# Antibody edits against a CZB domain-containing protein

The target is a CZB domain-containing protein from Chitinibacteraceae: MEKLVAANQLNTFVEVSKIDHIAFKFKVYESVAGGAAMPNINDPHQCRFGRWYYEGEGKAQAGNHPVYRELEAPHNEIHQMGSQAFSAWQAGQKSQVIEALNRMENTSLKMIHILDKLID

The starting antibody Fv, numbered sequentially along each chain: VH: EVQLVESGGGLVKPGGSLRLSCAASGFTFGDYEMNWVRQAPGKGLEWVGRINTKANGSPTDYAAPVKGRFTISRDDSKNTLYLQMNSLKSEDTAVYYCTTEDYDPSTNTYIDYWGQGTLVTVSS VL: QSVLTQPPSVSGAPGQRVTISCTGSSSDIGRMILVYWYQQLPGTAPKLIIYGNSNRPSGVPDRFSASKSGPSASLAITGLQAEDEADYYCQSLDFSLDIKEVFGTGTKVTVL

Predicted structure:
Amino acid sequence: MEKLVAANQLNTFVEVSKIDHIAFKFKVYESVAGGAAMPNINDPHQCRFGRWYYEGEGKAQAGNHPVYRELEAPHNEIHQMGSQAFSAWQAGQKSQVIEALNRMENTSLKMIHILDKLID
Amino acid sequence: EVQLVESGGGLVKPGGSLRLSCAASGFTFGDYEMNWVRQAPGKGLEWVGRINTKANGSPTDYAAPVKGRFTISRDDSKNTLYLQMNSLKSEDTAVYYCTTEDYDPSTNTYIDYWGQGTLVTVSS
Amino acid sequence: QSVLTQPPSVSGAPGQRVTISCTGSSSDIGRMILVYWYQQLPGTAPKLIIYGNSNRPSGVPDRFSASKSGPSASLAITGLQAEDEADYYCQSLDFSLDIKEVFGTGTKVTVL
């Protein structure tokens, strides 16, 4: 019973984390498309995944999994690319907006695949 | 002085192939994303595709009407951009421009370079 | 099919103000990420007059201005002059599936 509940809690968090990264991507696109102010999401330690990973239950729930440490770099890169896309947009630098958004998309796919491995 | 000079246009039958070239000079060609834009006679501008810098892996993107038929490549040692056009259709008839634009931090200016265009006519 | 819609033509007398709209689909979030405006004089290659939604390249007169709000962009030409008679195109990045580029349908500006 307790092992099944703990496994379901991790699986649920992984699915929520995938949704959060998709939502982050759309917030970046809305900011550059609509001219809205960038949300205060530049700190990777302050989002729901970041709090779980650095300050929360991530280490206890998944810290022994082989891919757990592989999550940090792509998570931080997604935040960095979102910030770079917004900065490039403010400067009117078309090629740099395209580059940052493409890297964000590719790293988001990598993050999703690593998260899937966490719950196999 | 910056120059972009397209060549290789001409008359070709439907289903044929052509390769366009764009010779670049007067700027550091390898540092810039390059684009192909076409304009059918009496019509508007249409983006064909782009190729990014070698530093970014030279990824390419294409407009839907040409994807799978056209291939963009670059040779930075020759300062030349290429467009390989296969399976040509009458709707590909247009003047083809090579172009680049970006912010240049070394001059604190936004650059915008276009060639003169080369005409491709696809007709039986 | 990604299309930016512009009026086919606008006209004005010398010294007047004209505006050109550029509209993407309102159903696509982020469709108009970064808007550019080009002027094409008869028989010539296009020339960039606005980059990054509202910025003018060096050498473009300040009577050209532009703005963007969501799926809509606008170019304004004040103090209209005979030399402004040309075709004008908007262009934007479109991220609906891929990051592609799309031109507007074009607007002919006529000086009366």
């Amino acid at each position: 019973m307790e092992k099944l509940v703990a496994a379901n809690q991790l699986n649920t968090f992984v699915e929520v984390s995938k949704i959060d990264h998709i939502a982050f991507k759309f917030k970046v696109y809305e900011s550059v498309a609509g001219g809205a102010a960038m949300p205060n999401i530049n700190d990777p330690h302050q989002c729901r995944f970041g709090r779980w990973y650095y300050e929360g239950e991530g280490k206890a729930q998944a810290g022994n999994h082989p891919v757990y440490r592989e999550l940090e770099a792509p998570h931080n890169e997604i935040h960095q690319m979102g910030s770079q896309a917004f900065s490039a947009w403010q400067a009117g630098q078309k090629s740099q907006v395209i580059e940052a958004l493409n890297r964000m998309e590719n790293t988001s796919l990598k993050m999703i695949h690593i998260l899937d491995k966490l719950i196999d | 002085e910056v120059q972009l000079v397209e060549s290789g246009g001409g008359l070709v039958k439907p289903g044929g192939s052509l390769r366009l070239s764009c010779a670049a000079s007067g700027f550091t060609f390898g540092d810039y994303e390059m684009n192909w834009v076409r304009q059918a006679p009496g019509k508007g501008l249409e983006w064909v595709g782009r190729i990014n810098t070698k530093a970014n892996g030279s990824p390419t993107d294409y407009a839907a009407p040409v994807k799978g038929r056209f291939t963009i490549s670059r040779d930075d040692s020759k300062n030349t951009l290429y467009l390989q056009m296969n399976s040509l259709k009458s709707e590909d008839t247009a003047v083809y421009y090579c172009t680049t634009e970006d912010y240049d931090p070394s001059t604190n200016t936004y650059i915008d370079y276009w060639g003169q265009g080369t005409l491709v006519t696809v007709s039986s | 099919q990604s299309v930016l819609t512009q009026p086919p033509s606008v006209s004005g007398a010398p010294g007047q103000r004209v505006t050109i709209s550029c509209t993407g689909s309102s159903s696509d979030i982020g469709r108009m990420i970064l808007v550019y405006w080009y002027q094409q004089l008869p028989g010539t290659a296009p020339k960039l007059i606005i980059y990054g939604n509202s910025n003018r390249p060096s050498g473009v007169p300040d009577r050209f201005s532009a703005s963007k709000s969501g799926p809509s962009a606008s170019l304004a030409i004040t103090g209209l002059q005979a030399e402004d008679e040309a075709d004008y195109y908007c262009q934007s990045l479109d991220f609906s599936l891929d990051i592609k580029e799309v031109f507007g349908t074009g607007t002919k500006v006529t000086v009366l």

All structures and binding effects described here are computed, not measured.

## CDR-L1 and the surrounding loops

What does light Y36E, in CDR-L1, do to the starting design?

Result: The variant is more likely to bind, by the model, and the edit is kept. Tyrosine only rested against target K94, whereas glutamate also forms a salt bridge with it. Pairing with this positive lysine probably explains the gain.

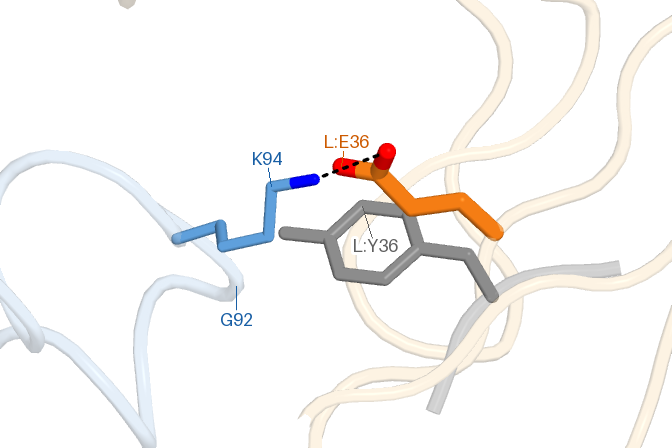
Light Y36E near target G92 and K94, with the old side chain gray, the new one orange and target residues blue. These views use one predicted model apiece and draw its polar contacts as dashes; only those that persist from model to model count as bonds in the text.

How do heavy R50G and light I33S fare together?

Result: The model rates binding far less likely. Glycine gives up the arginine's contact with target I98. Serine trades packing on target V32 and A33 for hydrogen bonds to V32's backbone and W89. Lost nonpolar contact at either site could be responsible.

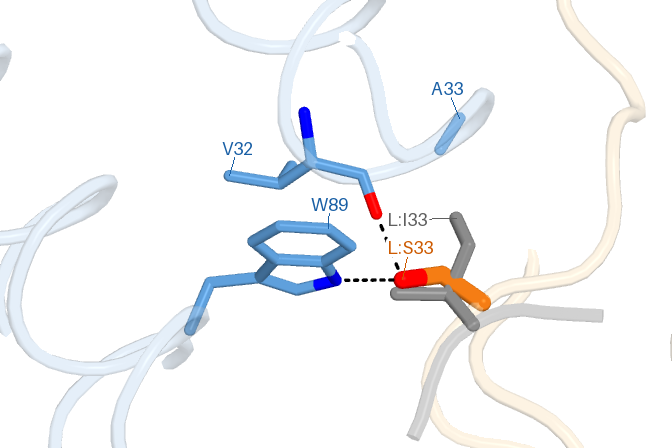
Light I33S beside target V32, A33 and W89.

What follows from heavy Y103R with light L34Y, Y51R and L93F?

Result: Predicted binding becomes much less likely, and no reliable pose emerges. Both leucines lay against target K94, so larger rings may crowd it. The new arginines also bring positive charge to positions that touched neighbouring target G92 and Q93.

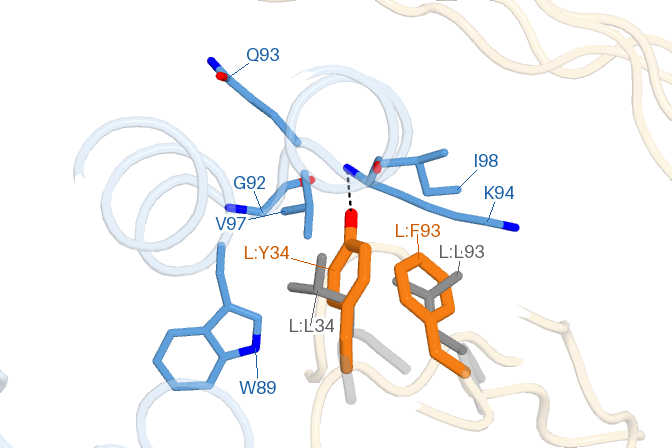
Light L34Y and L93F among target W89, K94, V97 and I98.

## CDR-H2 and CDR-L3

How does the model respond to heavy N52G with light I99S?

Result: It finds this variant more likely to bind, and both edits carry forward. Asparagine only grazed the target, while isoleucine packed against target I98 and L101; neither replacement makes lasting contact. The pose shifts, bringing light I29 onto target F26 and light I33 onto target Y29, which may supply the benefit.

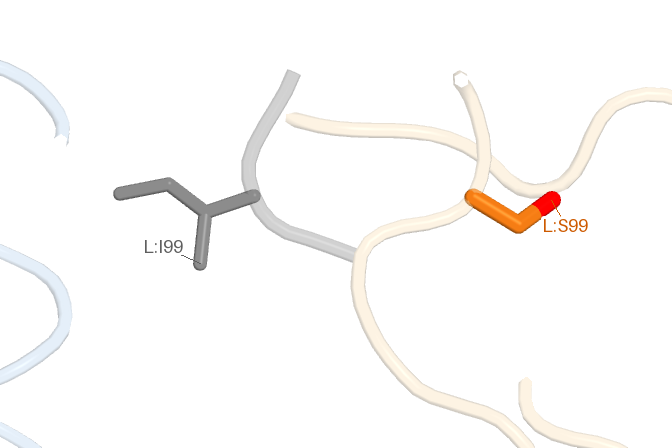
Light I99S, with the old binder laid onto the new pose and no target residue close enough to draw.

What does reversing a CDR-L3 charge with light K100D do?

Result: The modelled chance of binding is about the same, so lysine stays. It only brushed target N102, and aspartate finds no regular partner. Charge seems to matter little at this edge.

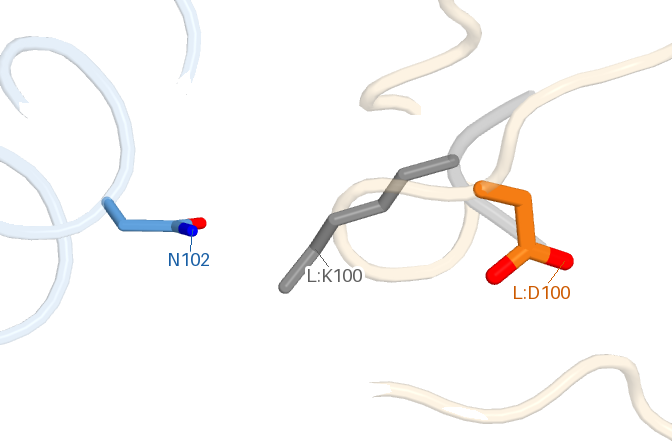
Light K100D near target N102.

What about light F95S, in the same loop?

Result: By the model, this variant is less likely to bind. Phenylalanine reached target Y29, I98, L101 and N102, while serine touches only Y29. A large nonpolar ring appears better suited to covering this mostly hydrophobic patch.

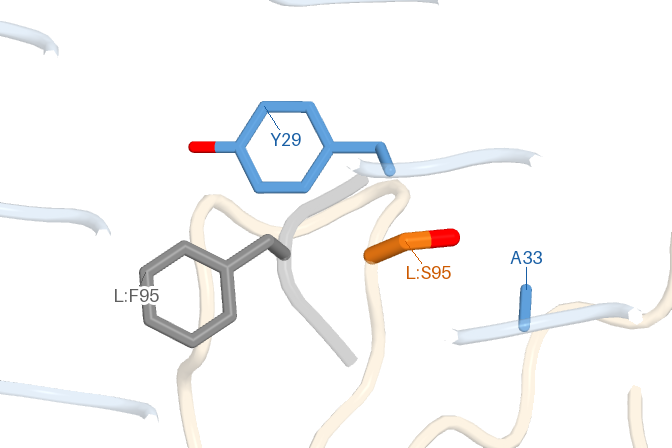
Light F95S near target Y29 and A33, with the old binder laid onto the new pose.

## The light chain facing target W89 to K94

What is the effect of the framework edit light Y51F?

Result: Binding is predicted to be about as likely as before, and the edit is not kept. Either ring just skims target G92, suggesting that the hydroxyl contributes little.

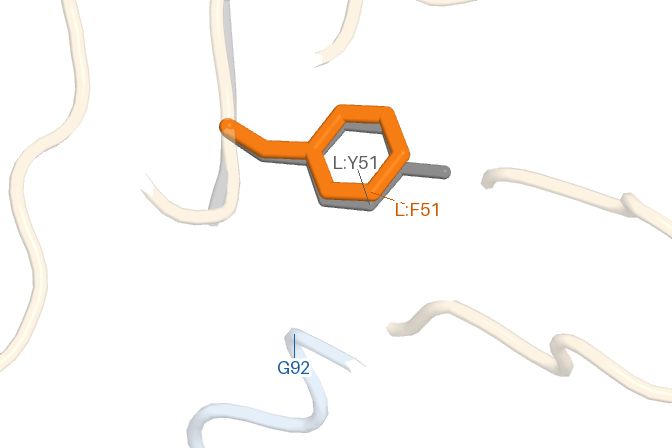
Light Y51F beside target G92.

How does heavy D102E combine with light I33V, Y51W and N53Y?

Result: The variant is far less likely to bind, by the model, which cannot place it with confidence. Lengthening heavy D102 may disturb its hydrogen bond to target S95, and valine offers less surface to target Y29 and V32. The other edits add bulk near target G92 and W89. No single cause can be isolated.

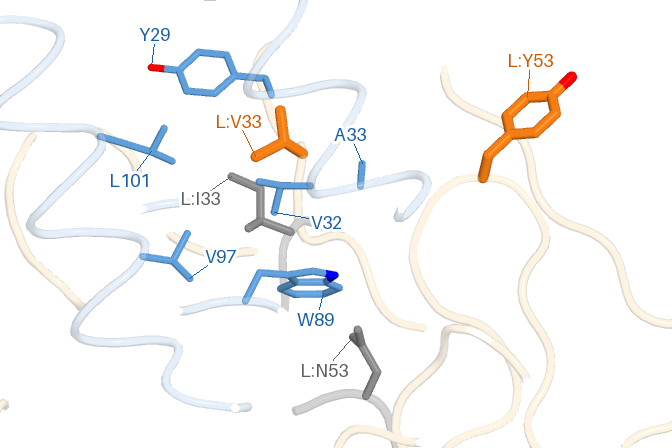
Light I33V and N53Y near target Y29, V32, A33 and W89.

What happens with light E36F?

Result: The predicted likelihood of binding falls. Phenylalanine lies against target K94 but cannot form the salt bridge, and light Q91 loses its hydrogen bond to that lysine too. Nonpolar contact seems a poor substitute for charge pairing here.

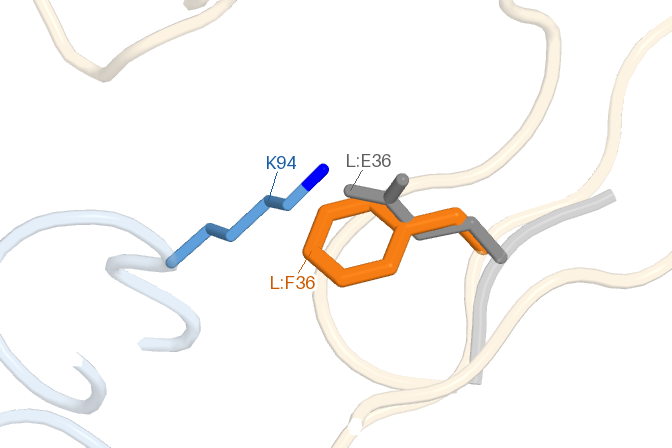
Light E36F beside target K94.

## The loops around target A33 and N102

What comes of light M32G, I33L, S99I and K100F together?

Result: Binding is more likely, by the model, and this becomes the best design so far. The restored light I99 meets target L101, and light L33 rests on target A33 instead of Y29, V32 and W89. Light G32 and F100 make little or no contact, like their predecessors.

The pose also moves, letting heavy E33 pack on target I98 and hydrogen-bond to the backbone of target E99, despite the nearby like charge. The credit belongs to the edits as a group.

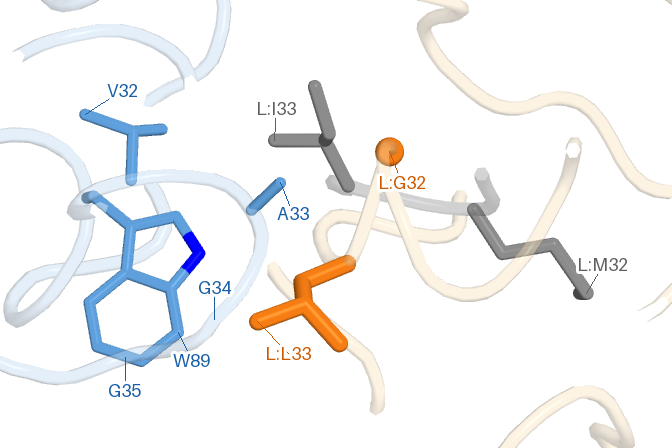
Light I33L and M32G near target V32, A33 and W89, with the old binder laid onto the new pose.

What does heavy G52N do alongside light R31G?

Result: Modelled binding is much less likely. Asparagine now packs against target N102, but heavy E33 loses its contacts with target E99, and light G31 gives up most of the arginine's contact with target A33. Heavy 52 may need to stay small, though the light edit could equally be responsible.

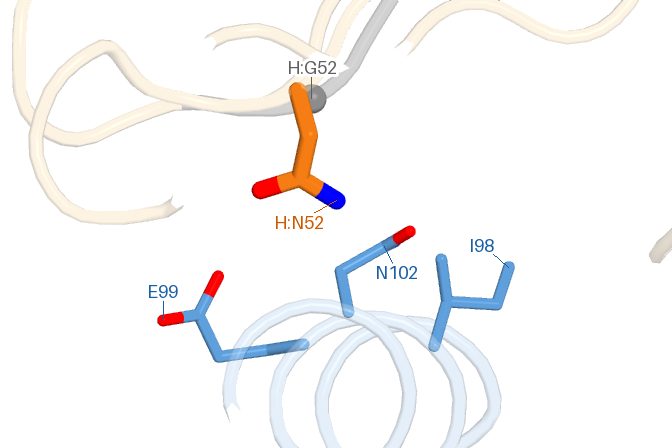
Heavy G52N near target I98, E99 and N102.

How do two glycines, light L33G and Y51G, fare?

Result: The model judges the variant less likely to bind. Leucine's packing on target A33 disappears, as does tyrosine's faint contact with target A91 and G92. Heavy N56 also loses its hydrogen bond to target E99, so removing these side chains may reseat the wider interface.

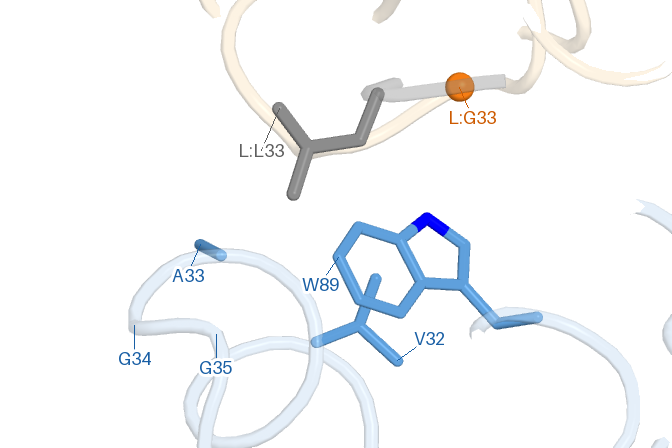
Light L33G near target V32, A33 and W89.

## The heavy-chain loops and target K94

What follows from heavy N56H, E101S and Y110H with light R31I?

Result: The computed chance of binding drops sharply, and the pose shifts. Heavy S101 cannot keep the salt bridge to target K94, and heavy H56 touches target E99 without the former hydrogen bond. Heavy H110 loses the tyrosine's contacts with target Q93, K94 and S95, while light I31 leaves target A33. The polar losses plausibly add up.

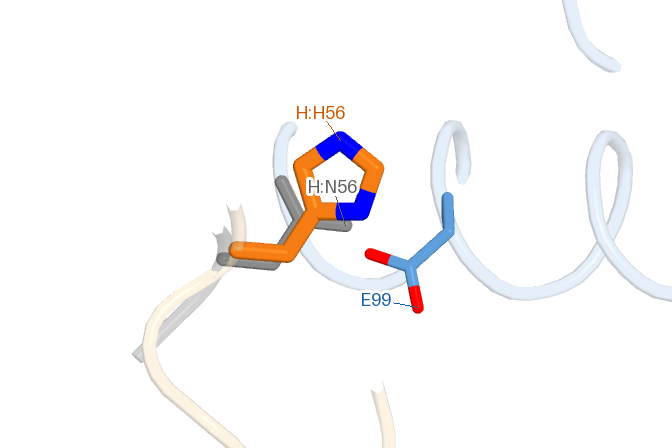
Heavy N56H beside target E99, with the old binder laid onto the new pose.

What about heavy G57N, P59N and D102S with light G52Y?

Result: This variant is far less likely to bind, by the model, and has no dependable pose. Light G52 made a backbone hydrogen bond with target G92, a close approach that tyrosine may obstruct. Also at risk are heavy D102's hydrogen bonds to target S95 and Q96 and heavy P59's packing on target N102.

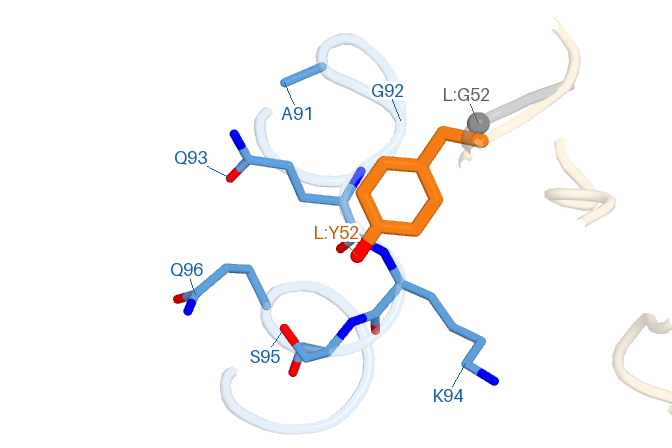
Light G52Y near target G92, Q93 and K94, with the variant laid onto the earlier design's pose.

How does the model treat heavy R50A, T53L, E101L and Y110Q?

Result: It makes binding far less likely and settles on no convincing arrangement. Leucine cannot replace heavy E101's salt bridge to target K94. Alanine offers less reach toward target I98, and glutamine lacks the ring that lay on target Q93. Any of these may contribute; heavy T53 had hardly any contact to lose.

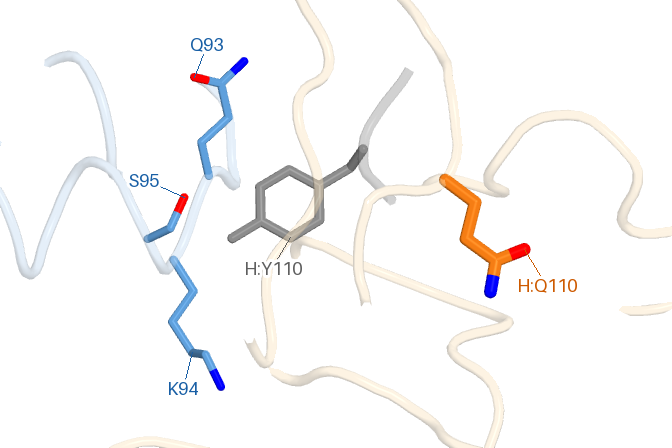
Heavy Y110Q near target Q93, K94 and S95, with the variant laid onto the earlier design's pose.

What happens when heavy Y110R joins light L33I, E36Y and E101Q?

Result: Binding is much less likely in the prediction, and the pose is uncertain. Two acidic partners of target K94 are removed, while an arginine replaces the tyrosine bonded to its backbone. That charge change is a plausible cause, though reshaping light 33 beside target A33 may also matter.

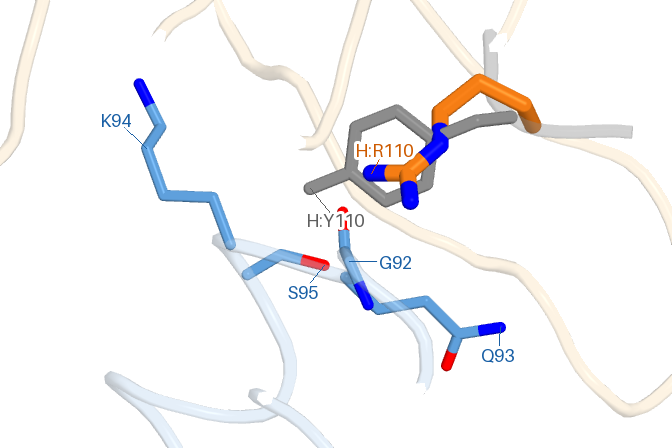
Heavy Y110R near target G92, Q93, K94 and S95, with the variant laid onto the earlier design's pose.

What does light E36Y do alone?

Result: The variant is less likely to bind, by the model. Tyrosine packs on target K94 and hydrogen-bonds to the backbone of target G92 and K94, but the salt bridge goes, along with light G52's backbone bond to target G92. As with phenylalanine, a neutral ring seems unable to make up for the charge.

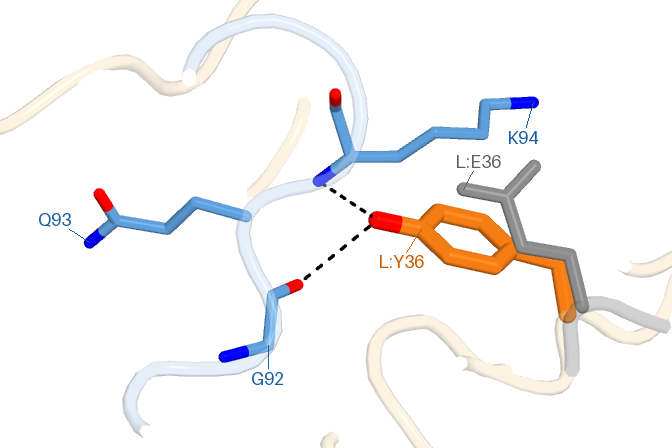
Light E36Y near target G92, Q93 and K94.

## What this target wants

The best design overall carries heavy N52G and light M32G, I33L, Y36E and K100F, with light 99 back at isoleucine. By the model, it is far more likely to bind than the start, although its interface is predicted with only moderate confidence.

Its sequence is: VH: EVQLVESGGGLVKPGGSLRLSCAASGFTFGDYEMNWVRQAPGKGLEWVGRIGTKANGSPTDYAAPVKGRFTISRDDSKNTLYLQMNSLKSEDTAVYYCTTEDYDPSTNTYIDYWGQGTLVTVSS VL: QSVLTQPPSVSGAPGQRVTISCTGSSSDIGRGLLVEWYQQLPGTAPKLIIYGNSNRPSGVPDRFSASKSGPSASLAITGLQAEDEADYYCQSLDFSLDIFEVFGTGTKVTVL

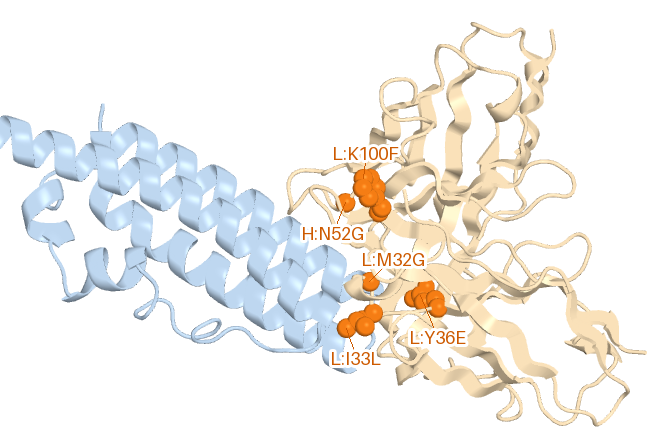
The whole final complex, with the target pale blue, the binder pale orange and side chains that differ from the start as orange spheres.

The predictions favor acidic partners around target K94: light E36, light E101 and heavy E101, with light L34 and L93 packed alongside. The evidence is clearest at light 36, where glutamate beats both tyrosine and phenylalanine. They also favor a large hydrophobic side chain at light 95, where phenylalanine covers target Y29, V32 and L101.

Less directly, combined edits support keeping heavy Y110 and D102 as hydrogen-bond partners along target K94 to Q96, heavy N56 at target E99, heavy R50 against target I98, and a nonpolar light 33 near target A33. Glycine appears to suit position 52 of both chains. Aspartate at light 100 and phenylalanine at light 51 make little predicted difference.

The predictions argue against removing negative charge around target K94 or shrinking light F95 and, more tentatively, against adding bulk or positive charge beside the target's G92 and Q93 loop.